The antibody Fv covers a mixed surface on a DUF6194 domain-containing protein: proline-bearing loops, aromatic side chains on strands, and an arginine-rich helix. Every structure and binding effect described here is computed, and none has been measured.

Target: MTIAEIITMLQELDGTLVWRPGPGDGSPEIAWGDVFCYYAPDQVVPATGQPFATIVVKDYPGDDRSRLDRPDTFRVNVAAGRQEFIDRLGRQPRDAEPPGTDPSRSDTVMAHPVYGELGWLAVVNPGRRTEADVRALIRKAHSSARNRWQRRTVPRH

Starting Fv: VH: EVQLVQSGAEVKKPGESLKISCKGSGYTFTDYSVGWVRQMPGKGLEWMGMILATVDRGYYSEKFKVQVTISADKSISTAYLQWSSLKASDTAMYYCARSTKGYRGEFDYWGQGTLVTVSS VL: DIVMTQTPLSLSVTPGQPASISCRSSQSLLNLLGQLALHWYLQKPGQSPQLLIYEASKRASGVPDRFSGSGSGTDFTLKISRVEAEDVGVYYCMQFIDDPATFGQGTKVEIK

The predicted pose of the binder on its target:
């Protein structure tokens, strides 16, 4: 899968905002060129709350085990939740990583190297093995984000 | 420059309604969220929720979601915190604070506080 | 909810001496934009809280350079290199990586 294909799929999901930080929007420079996807039917980057999916093309301070500073390398990250994390990886989010875990491995559904403890999953350079999984994970994360938004933001007059 | 001015102290009885205000000045009010923070007597700080005035909806801590209503009137640069039926346990100092734009979350400017006393 | 634990809860300091306050979170505060979502406030006696440090280590406007913040992941520290009389009050750490925002219990700093 390409970044453009993933962005297209994200843009087709109801109520989503696909934010691409850049110069002049007040975002931190390290985030420029990356993609942050929110359930935000008002199309305003939320003052609080998390995206349900991101696409990052570079290593971040404290998040560099996927080795994204390689050519043509990106990681799609998905807020999968505890149950989906367990179903995909066969362990609890807060369990220790299996010995020999390599977060830089491509085309493999893995725990997010930092947010895995919170039920986030990640795939470096999705290909034939994970394309269907990425699509399914994104759709489920979108549904969960919509439900969370509906519970948390409903006006009370 | 940037100021958040809150409405004055309130003395109320259990079961009464109350709406307190927080007026922002010296900045573009609709560009920033306003958060509400409770401080019970002798206690620490508790985040209650927040609102972005261009989107007339509030974000709430689960603890406060059914206890209060957060609203804003962008035409007068004012945020509100409202109870339909006060309890004695609502006795506290209430602060409004401006959140910085976007994803950062810190409160850079605070109102002076509104003391709410609820007793029979 | 993310639990924020401050130590010590009370601190008595000789003027001109350093002070150090620890804050620990129940989960990592590194956000998806690569920022540490940990902030420090001072509430002086009879006053509203004021922002001292944002994003773990950045001083707010007008804050003297004797205040510094550091830390990563779940462990954060506020340091005052030379405590002055005007530094008395209650210091709070706060996380806002996601809602709800949560505060530490506070650390009361006094001059002895």
């Amino acid at each position: 899968m390409t970044i453009a294909e993933i962005i297209t799929m994200l843009q087709e999901l109801d109520g989503t905002l696909v934010w691409r930080p850049g110069p002049g929007d007040g975002s931190p420079e390290i985030a420029w060129g990356d993609v942050f996807c929110y359930y935000a039917p008002d199309q305003v980057v939320p003052a609080t709350g998390q995206p349900f999916a991101t696409i990052v093309v570079k290593d971040y301070p404290g998040d560099d085990r996927s080795r994204l500073d390689r050519p043509d390398t990106f990681r799609v990250n998905v807020a999968a939740g505890r149950q989906e994390f367990i179903d995909r990886l066969g362990r609890q989010p807060r369990d220790a990583e299996p010995p020999g875990t390599d977060p830089s491995r491509s085309d493999t559904v893995m725990a997010h190297p930092v947010y895995g403890e919170l039920g986030w999953l990640a795939v470096v350079n999705p290909g034939r093995r994970t394309e269907a999984d990425v699509r399914a994970l994104i759709r489920k994360a979108h549904s969960s984000a919509r439900n969370r938004w509906q519970r948390r933001t409903v006006p009370r007059h | 420059e940037v100021q958040l001015v809150q409405s004055g102290a309130e003395v109320k009885k259990p079961g009464e309604s109350l709406k307190i205000s927080c007026k922002g000045s010296g900045y573009t009010f609709t560009d920033y969220s306003v958060g509400w923070v409770r401080q019970m007597p002798g206690k620490g700080l508790e985040w209650m929720g927040m609102i972005l005035a261009t989107v007339d909806r509030g974000y709430y801590s689960e603890k406060f979601k059914v206890q209060v209503t957060i609203s804003a009137d962008k035409s007068i640069s004012t945020a509100y915190l409202q109870w339909s039926s006060l309890k004695a346990s609502d006795t506290a100092m209430y602060y409004c604070a401006r959140s910085t734009k976007g994803y950062r979350g810190e409160f850079d400017y605070w109102g002076q506080g509104t003391l709410v006393t609820v007793s029979s | 909810d993310i639990v924020m634990t401050q130590t010590p809860l009370s601190l008595s300091v000789t003027p001109g001496q350093p002070a150090s306050i620890s804050c620990r979170s129940s989960q990592s505060l590194l956000n998806l934009l690569g920022q540490l979502a940990l902030h420090w406030y001072l509430q002086k006696p009879g006053q509203s809280p004021q922002l001292l440090i944002y994003e773990a280590s950045k001083r707010a406007s007008g804050v003297p350079d004797r205040f510094s913040g550091s830390g990563s992941g779940t462990d954060f520290t506020l340091k005052i290199s030379r405590v002055e009389a005007e530094d008395v009050g209650v210091y709070y750490c706060m996380q806002f990586i996601d809602d709800p925002a949560t505060f530490g219990q506070g650390t009361k700093v006094e001059i002895k």

Numbering is sequential along each chain. Binder residues are marked VH or VL, and unmarked residues are the target's. Each round is built on, and compared with, the best design so far, called the template.

Round 1 is VH L52→Y + VL D98→I. The leucine touches V44, while the aspartate contacts Q50 and pairs with R148. The mutations are expected to reduce affinity sharply. Tyrosine adds P46 and a hydrogen bond to the A47 backbone, but isoleucine makes little contact and VL D99 also loses R148. Leaving that arginine unpaired may contribute.

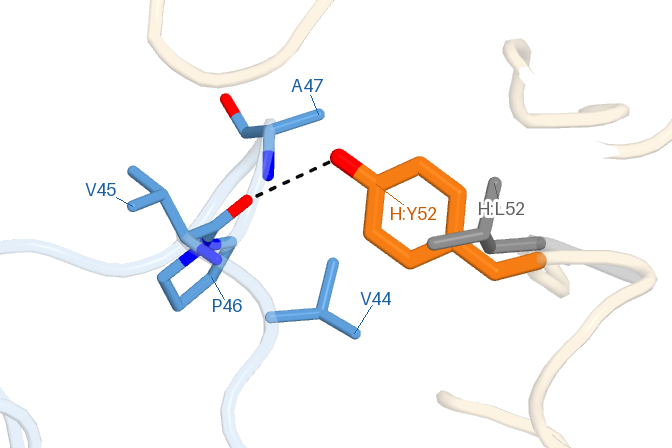
VH L52→Y beside V44, P46 and A47, with the old side chain gray, the new one orange and target residues blue. In every panel, a dashed line is a polar contact in that particular model; a bond that most other predictions lack is treated as absent in the text.

Round 2 tries VH G102→I + VL D99→Q. The glycine grazes P46 and A47; the aspartate hydrogen-bonds to T48 and pairs with R148 and R152. Predicted affinity is about unchanged. Glutamine keeps T48, but these salt bridges disappear, as does that of VL D98. Isoleucine's new contact with V45 may compensate, or lost bridges may not fully explain round 1.

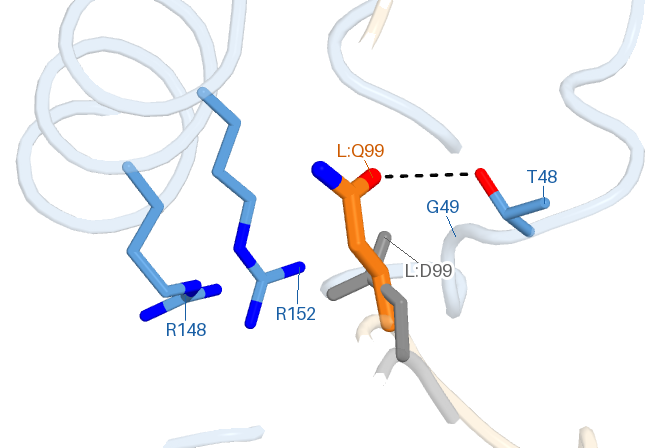
VL D99→Q with T48, R148 and R152.

Round 3 combines VH R57→K + VL D98→Q. The arginine pairs with D42 and lies against W149, T153 and P155; the aspartate pairs with R148. A large reduction in affinity is expected. The variant cannot be placed reliably on the target, so contacts offer no explanation.

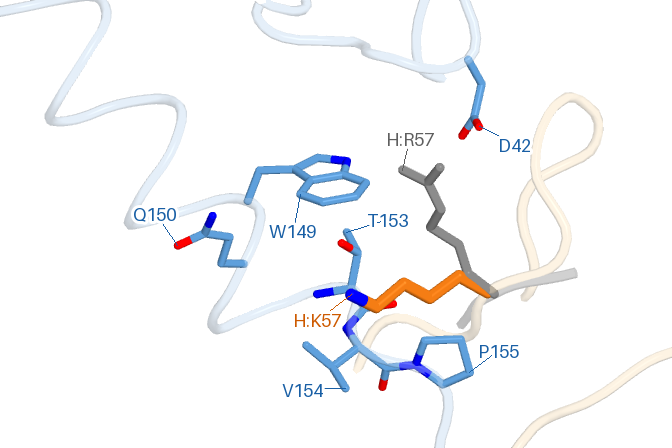
VH R57→K laid onto the template's pose, near D42, W149 and T153.

In round 4, VH V55→Y + VH G58→K replaces a valine resting on D42 and a glycine skimming R152 and T153. This is expected to reduce affinity. Tyrosine touches V44 instead of D42, and lysine finds no stable partner. The ring may be too large for the valine's place.

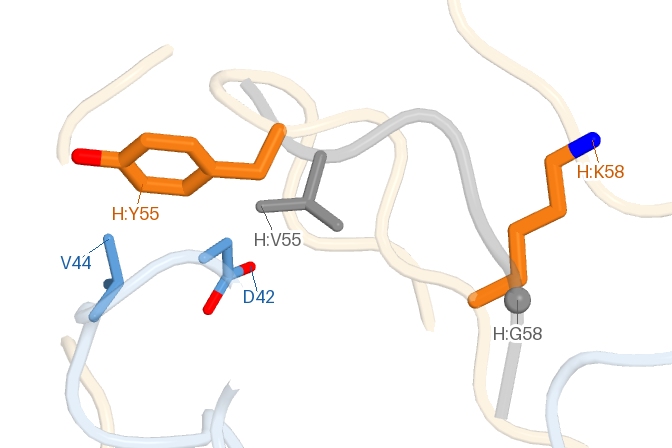
VH V55→Y + VH G58→K with D42 and V44.

Round 5 is VL L30→I + VL D98→R. The leucine touches G62 and bonds to Y115 through its backbone; the aspartate pairs with R148. Expected affinity falls steeply, and no dependable binding pose emerges. Repulsion between the new arginine and R148 is plausible, though not isolated.

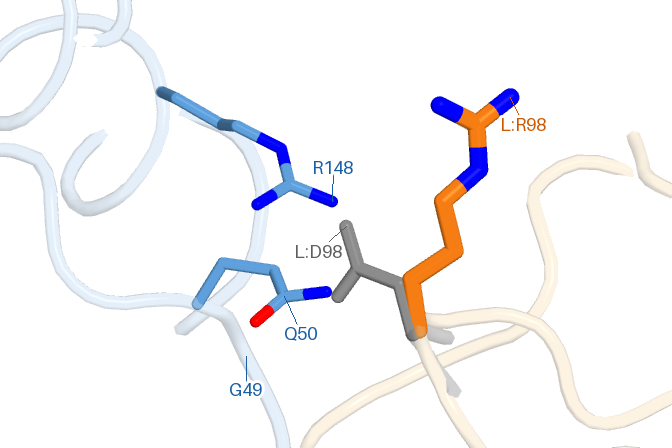
VL D98→R overlaid on the template's pose, beside Q50 and R148.

Round 6 tries VH G58→K + VH Y103→Q. The glycine makes little contact, while the CDR-H3 tyrosine touches W19, S27 and P28 and bonds to the G26 and S27 backbone. The pair is expected to enhance affinity and becomes the template. Glutamine settles against Y38, V45 and P46, hydrogen-bonding to Y38 and the backbone of P46 and G49. Its amide probably suits the loop's exposed backbone, although the lysine, without a steady contact, could help indirectly.

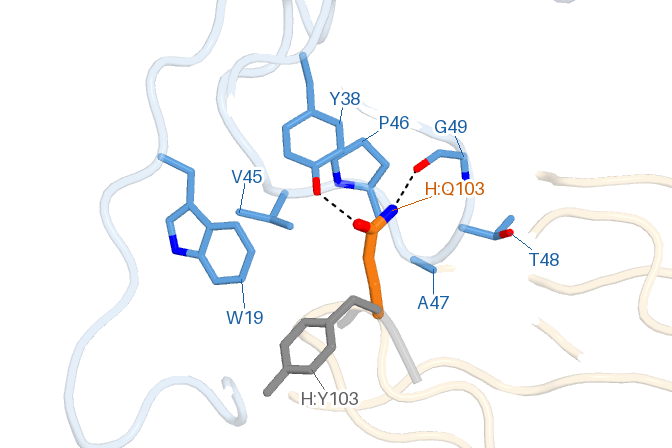
VH Y103→Q among W19, Y38, P46 and G49.

Round 7 makes VL L30→Y + VL D99→W. The leucine contacts G62 and Y115, and the aspartate now contacts T48 and pairs with R152. No appreciable change in affinity is expected, so the template stays. Tyrosine keeps the backbone bond to Y115. Tryptophan lies across T48, G49 and R152, perhaps replacing charge pairing with packing.

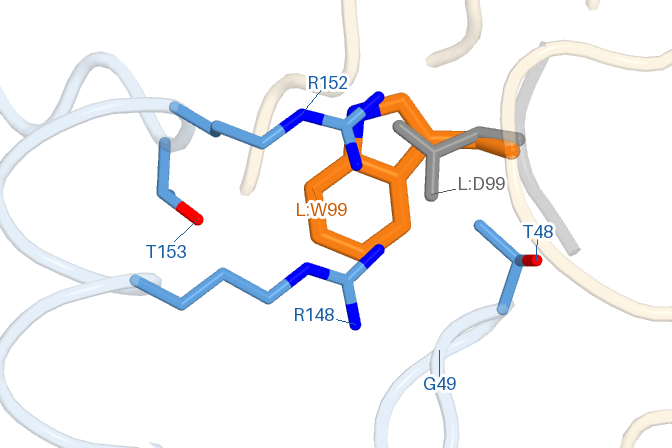
VL D99→W with T48, G49 and R152.

Round 8 is VH M50→S + VL F96→I. Both original residues touch T48, and the methionine also reaches A47. Reduced affinity is expected. Isoleucine retains T48, but serine has no lasting contact, and VH Y59 loses A47 and T48. Smaller side chains probably leave this loop less well supported.

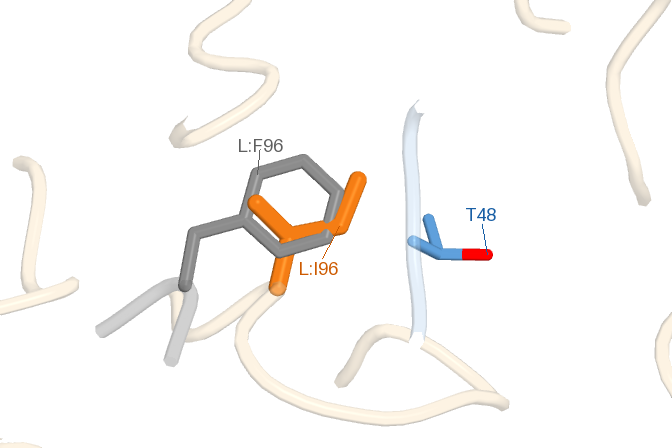
VL F96→I beside T48.

Round 9 combines VH M50→S + VL L33→F. The methionine meets A47 and T48, and the leucine sits against W19, P28 and F36. These mutations are expected to reduce affinity greatly. Phenylalanine adds A31, while serine again gives up the loop. Lost support may be compounded by an awkward fit of the larger ring.

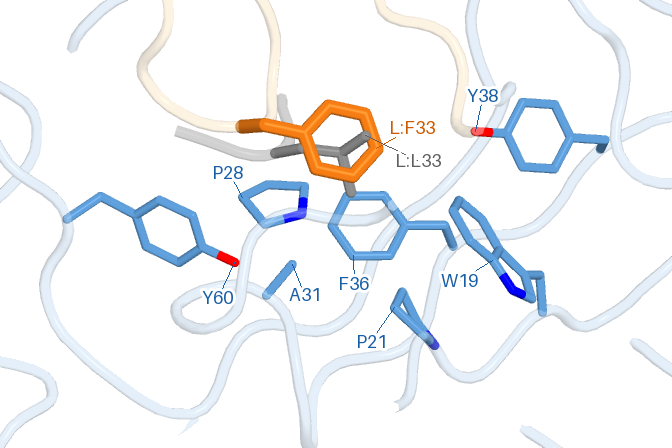
VL L33→F among W19, P28, A31 and F36.

In round 10, VH T54→Q + VL I97→W replaces a threonine with no steady partner and an isoleucine that only brushes Q50. Enhanced affinity is expected, and both mutations carry forward. Tryptophan lies against Q50 and L118, with a backbone bond to Q50, and VL L32 also engages Q50. Since glutamine merely grazes V44, fuller packing around Q50 seems the likelier cause.

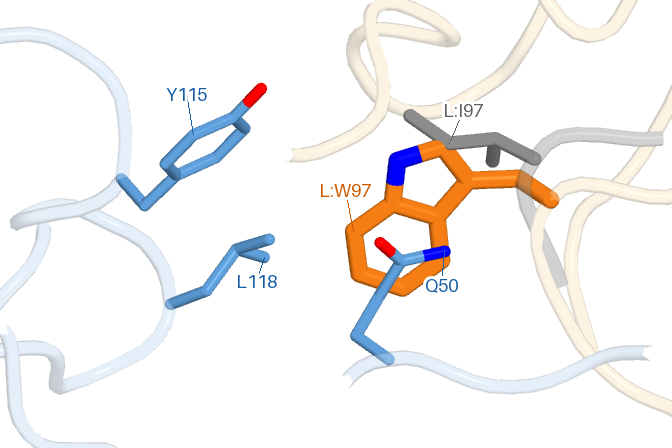
VL I97→W with Q50, Y115 and L118.

Round 11 tries VH S33→D + VH V55→H. The serine skims A47, and the valine now touches both D42 and V44. The combination is expected to reduce affinity. Aspartate remains peripheral and histidine keeps only V44, echoing tyrosine's loss of D42 in round 4.

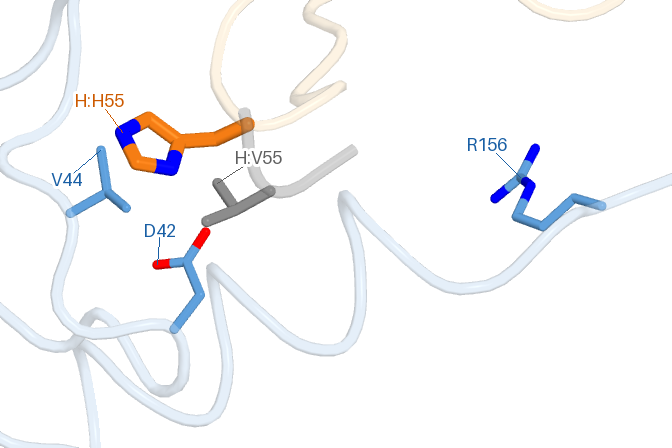
VH V55→H near D42, V44 and R156.

Round 12 is VH V55→W + VL Q27→L, changing the same valine and a glutamine that scarcely reaches L118. Predicted affinity drops sharply, even though leucine now rests on L118. Tryptophan also keeps V44 without D42, suggesting that rings fit poorly at VH 55.

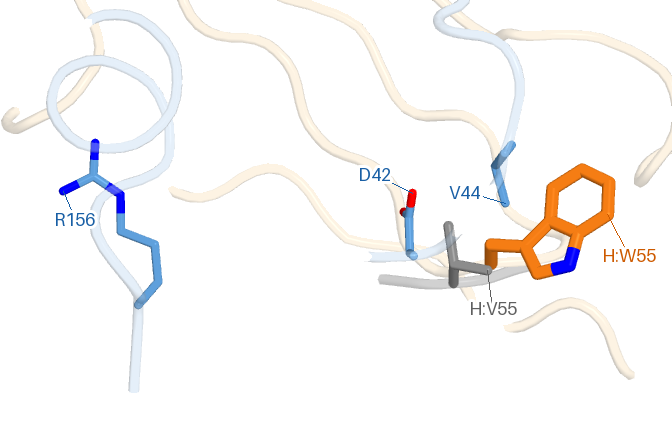
VH V55→W near D42, V44 and R156.

Round 13 makes VH S33→G + VH D56→A. The serine grazes A47 and the aspartate touches R156. Affinity is expected to hold about level, and the template is retained. Neither replacement has a steady contact, while VH L52 gains A47 and VH K101 reaches G24 and D25. The R156 contact appears dispensable or compensated.

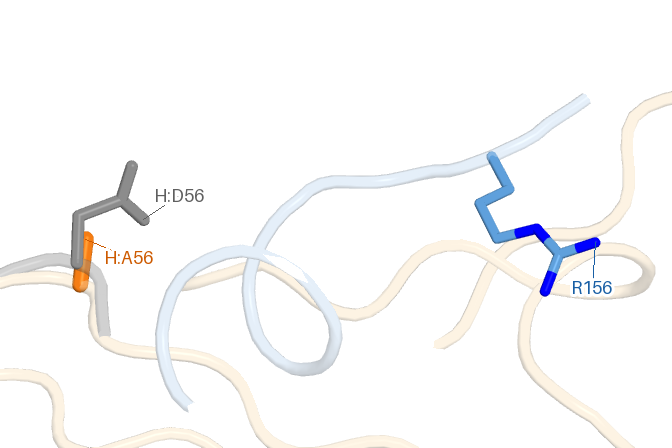
VH D56→A beside R156.

Round 14 combines VH S99→L + VL G34→D. The serine has no stable target contact, and the glycine barely reaches Y60. This variant is expected to enhance affinity and becomes the template. Aspartate rests against Y60 and leucine brushes A47. Elsewhere, VH Q103 trades Y38 for W19, and backbone bonds form with R148 and R152. Filling space beside Y60 may help, but the contributions cannot be separated.

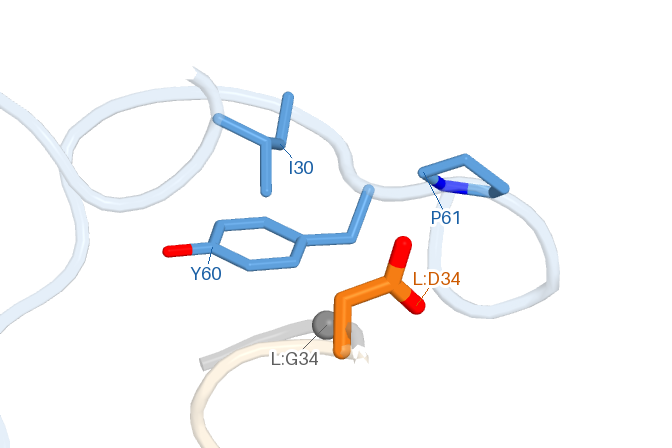
VL G34→D with I30, Y60 and P61.

Round 15 is VH R57→L + VL W97→N. The arginine pairs with D42 and bonds to the V44 backbone; the tryptophan engages G49, Q50 and L118. Greatly reduced affinity is expected, with no reliable pose. Leucine cannot form the salt bridge and asparagine offers less packing surface, so either could be responsible.

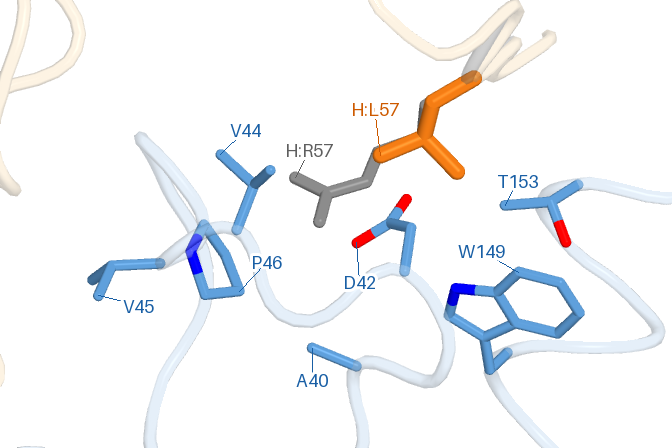
VH R57→L laid onto the template's pose, near D42 and V44.

Round 16 tries VH Y59→V + VL L33→P. The tyrosine touches T153, and the leucine meets W19, P28, A31 and F36. The pair is expected to reduce affinity substantially. Valine loses T153, proline exchanges W19 for Y60, and the backbone bond between VH Y60 and R152 disappears. Lost packing and proline's constraint on CDR-L1 may both matter.

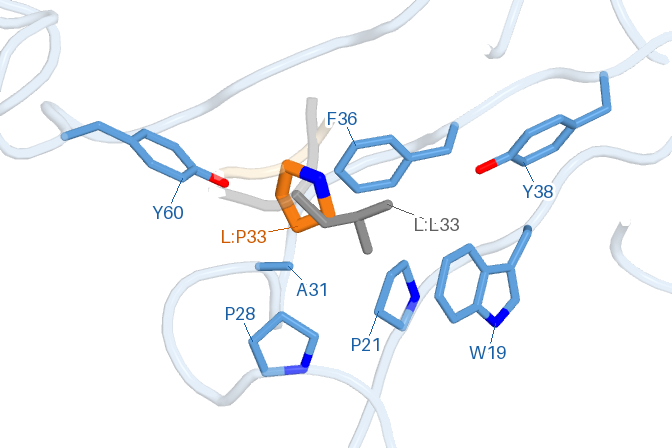
VL L33→P among W19, P28, F36 and Y60.

Round 17 makes VH R57→H + VL W97→R, replacing the partner of D42 and the ring against Q50 and L118. A large loss of affinity is predicted. The pose is too uncertain to read, but histidine, shorter and mostly neutral, is probably a poor substitute for arginine.

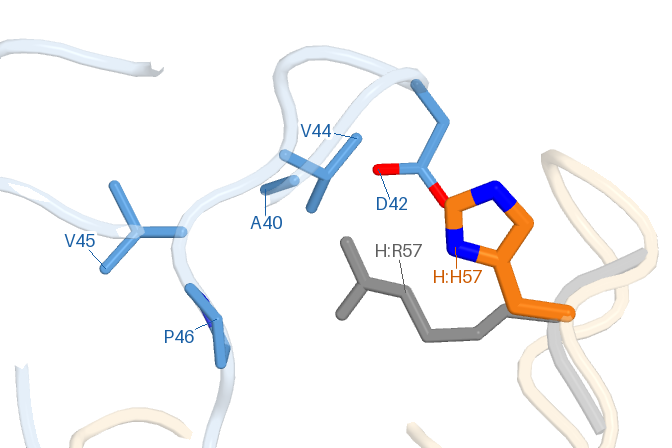
VH R57→H overlaid on the template's pose, near D42 and V44.

The best design in the series comes from round 14 and carries VH T54→Q + VH G58→K + VH S99→L + VH Y103→Q + VL G34→D + VL I97→W. Together, these mutations are expected to enhance affinity greatly over the start, and the interface is modelled with confidence.

Final Fv: VH: EVQLVQSGAEVKKPGESLKISCKGSGYTFTDYSVGWVRQMPGKGLEWMGMILAQVDRKYYSEKFKVQVTISADKSISTAYLQWSSLKASDTAMYYCARLTKGQRGEFDYWGQGTLVTVSS VL: DIVMTQTPLSLSVTPGQPASISCRSSQSLLNLLDQLALHWYLQKPGQSPQLLIYEASKRASGVPDRFSGSGSGTDFTLKISRVEAEDVGVYYCMQFWDDPATFGQGTKVEIK

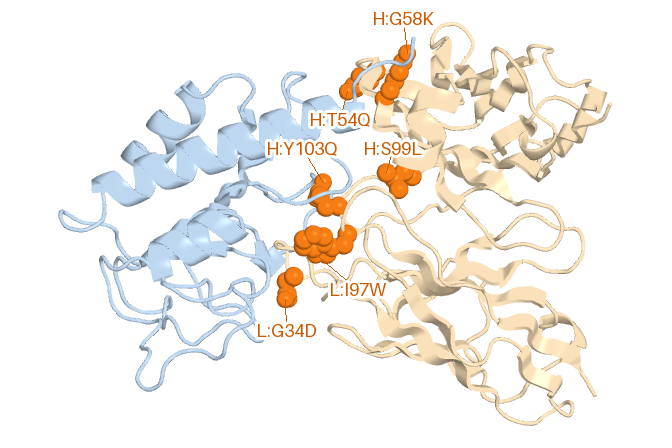
The final complex, with the target pale blue, the binder pale orange and side chains that differ from the start as orange spheres.

Along the target loop from D42 to Q50, the predictions favor arginine at VH 57 to pair with D42, a compact valine at VH 55, and glutamine at VH 103 to bond with the backbone. They also favor substantial hydrophobic side chains: methionine at VH 50 and phenylalanine at VL 96 near T48, and tryptophan at VL 97 against Q50 and L118. On the aromatic surface they prefer leucine at VL 33 against W19 and F36, with aspartate at VL 34 beside Y60. At the helix they prefer tyrosine at VH 59 on T153 and aspartate at VL 98 facing R148, while VL 99 appears more tolerant.

Because the mutations come in pairs, each preference is an inference. With that limit, the predictions argue against replacing VH R57 or VL D98, putting rings at VH 55, shrinking VH M50 or VH Y59, and placing phenylalanine or proline at VL 33.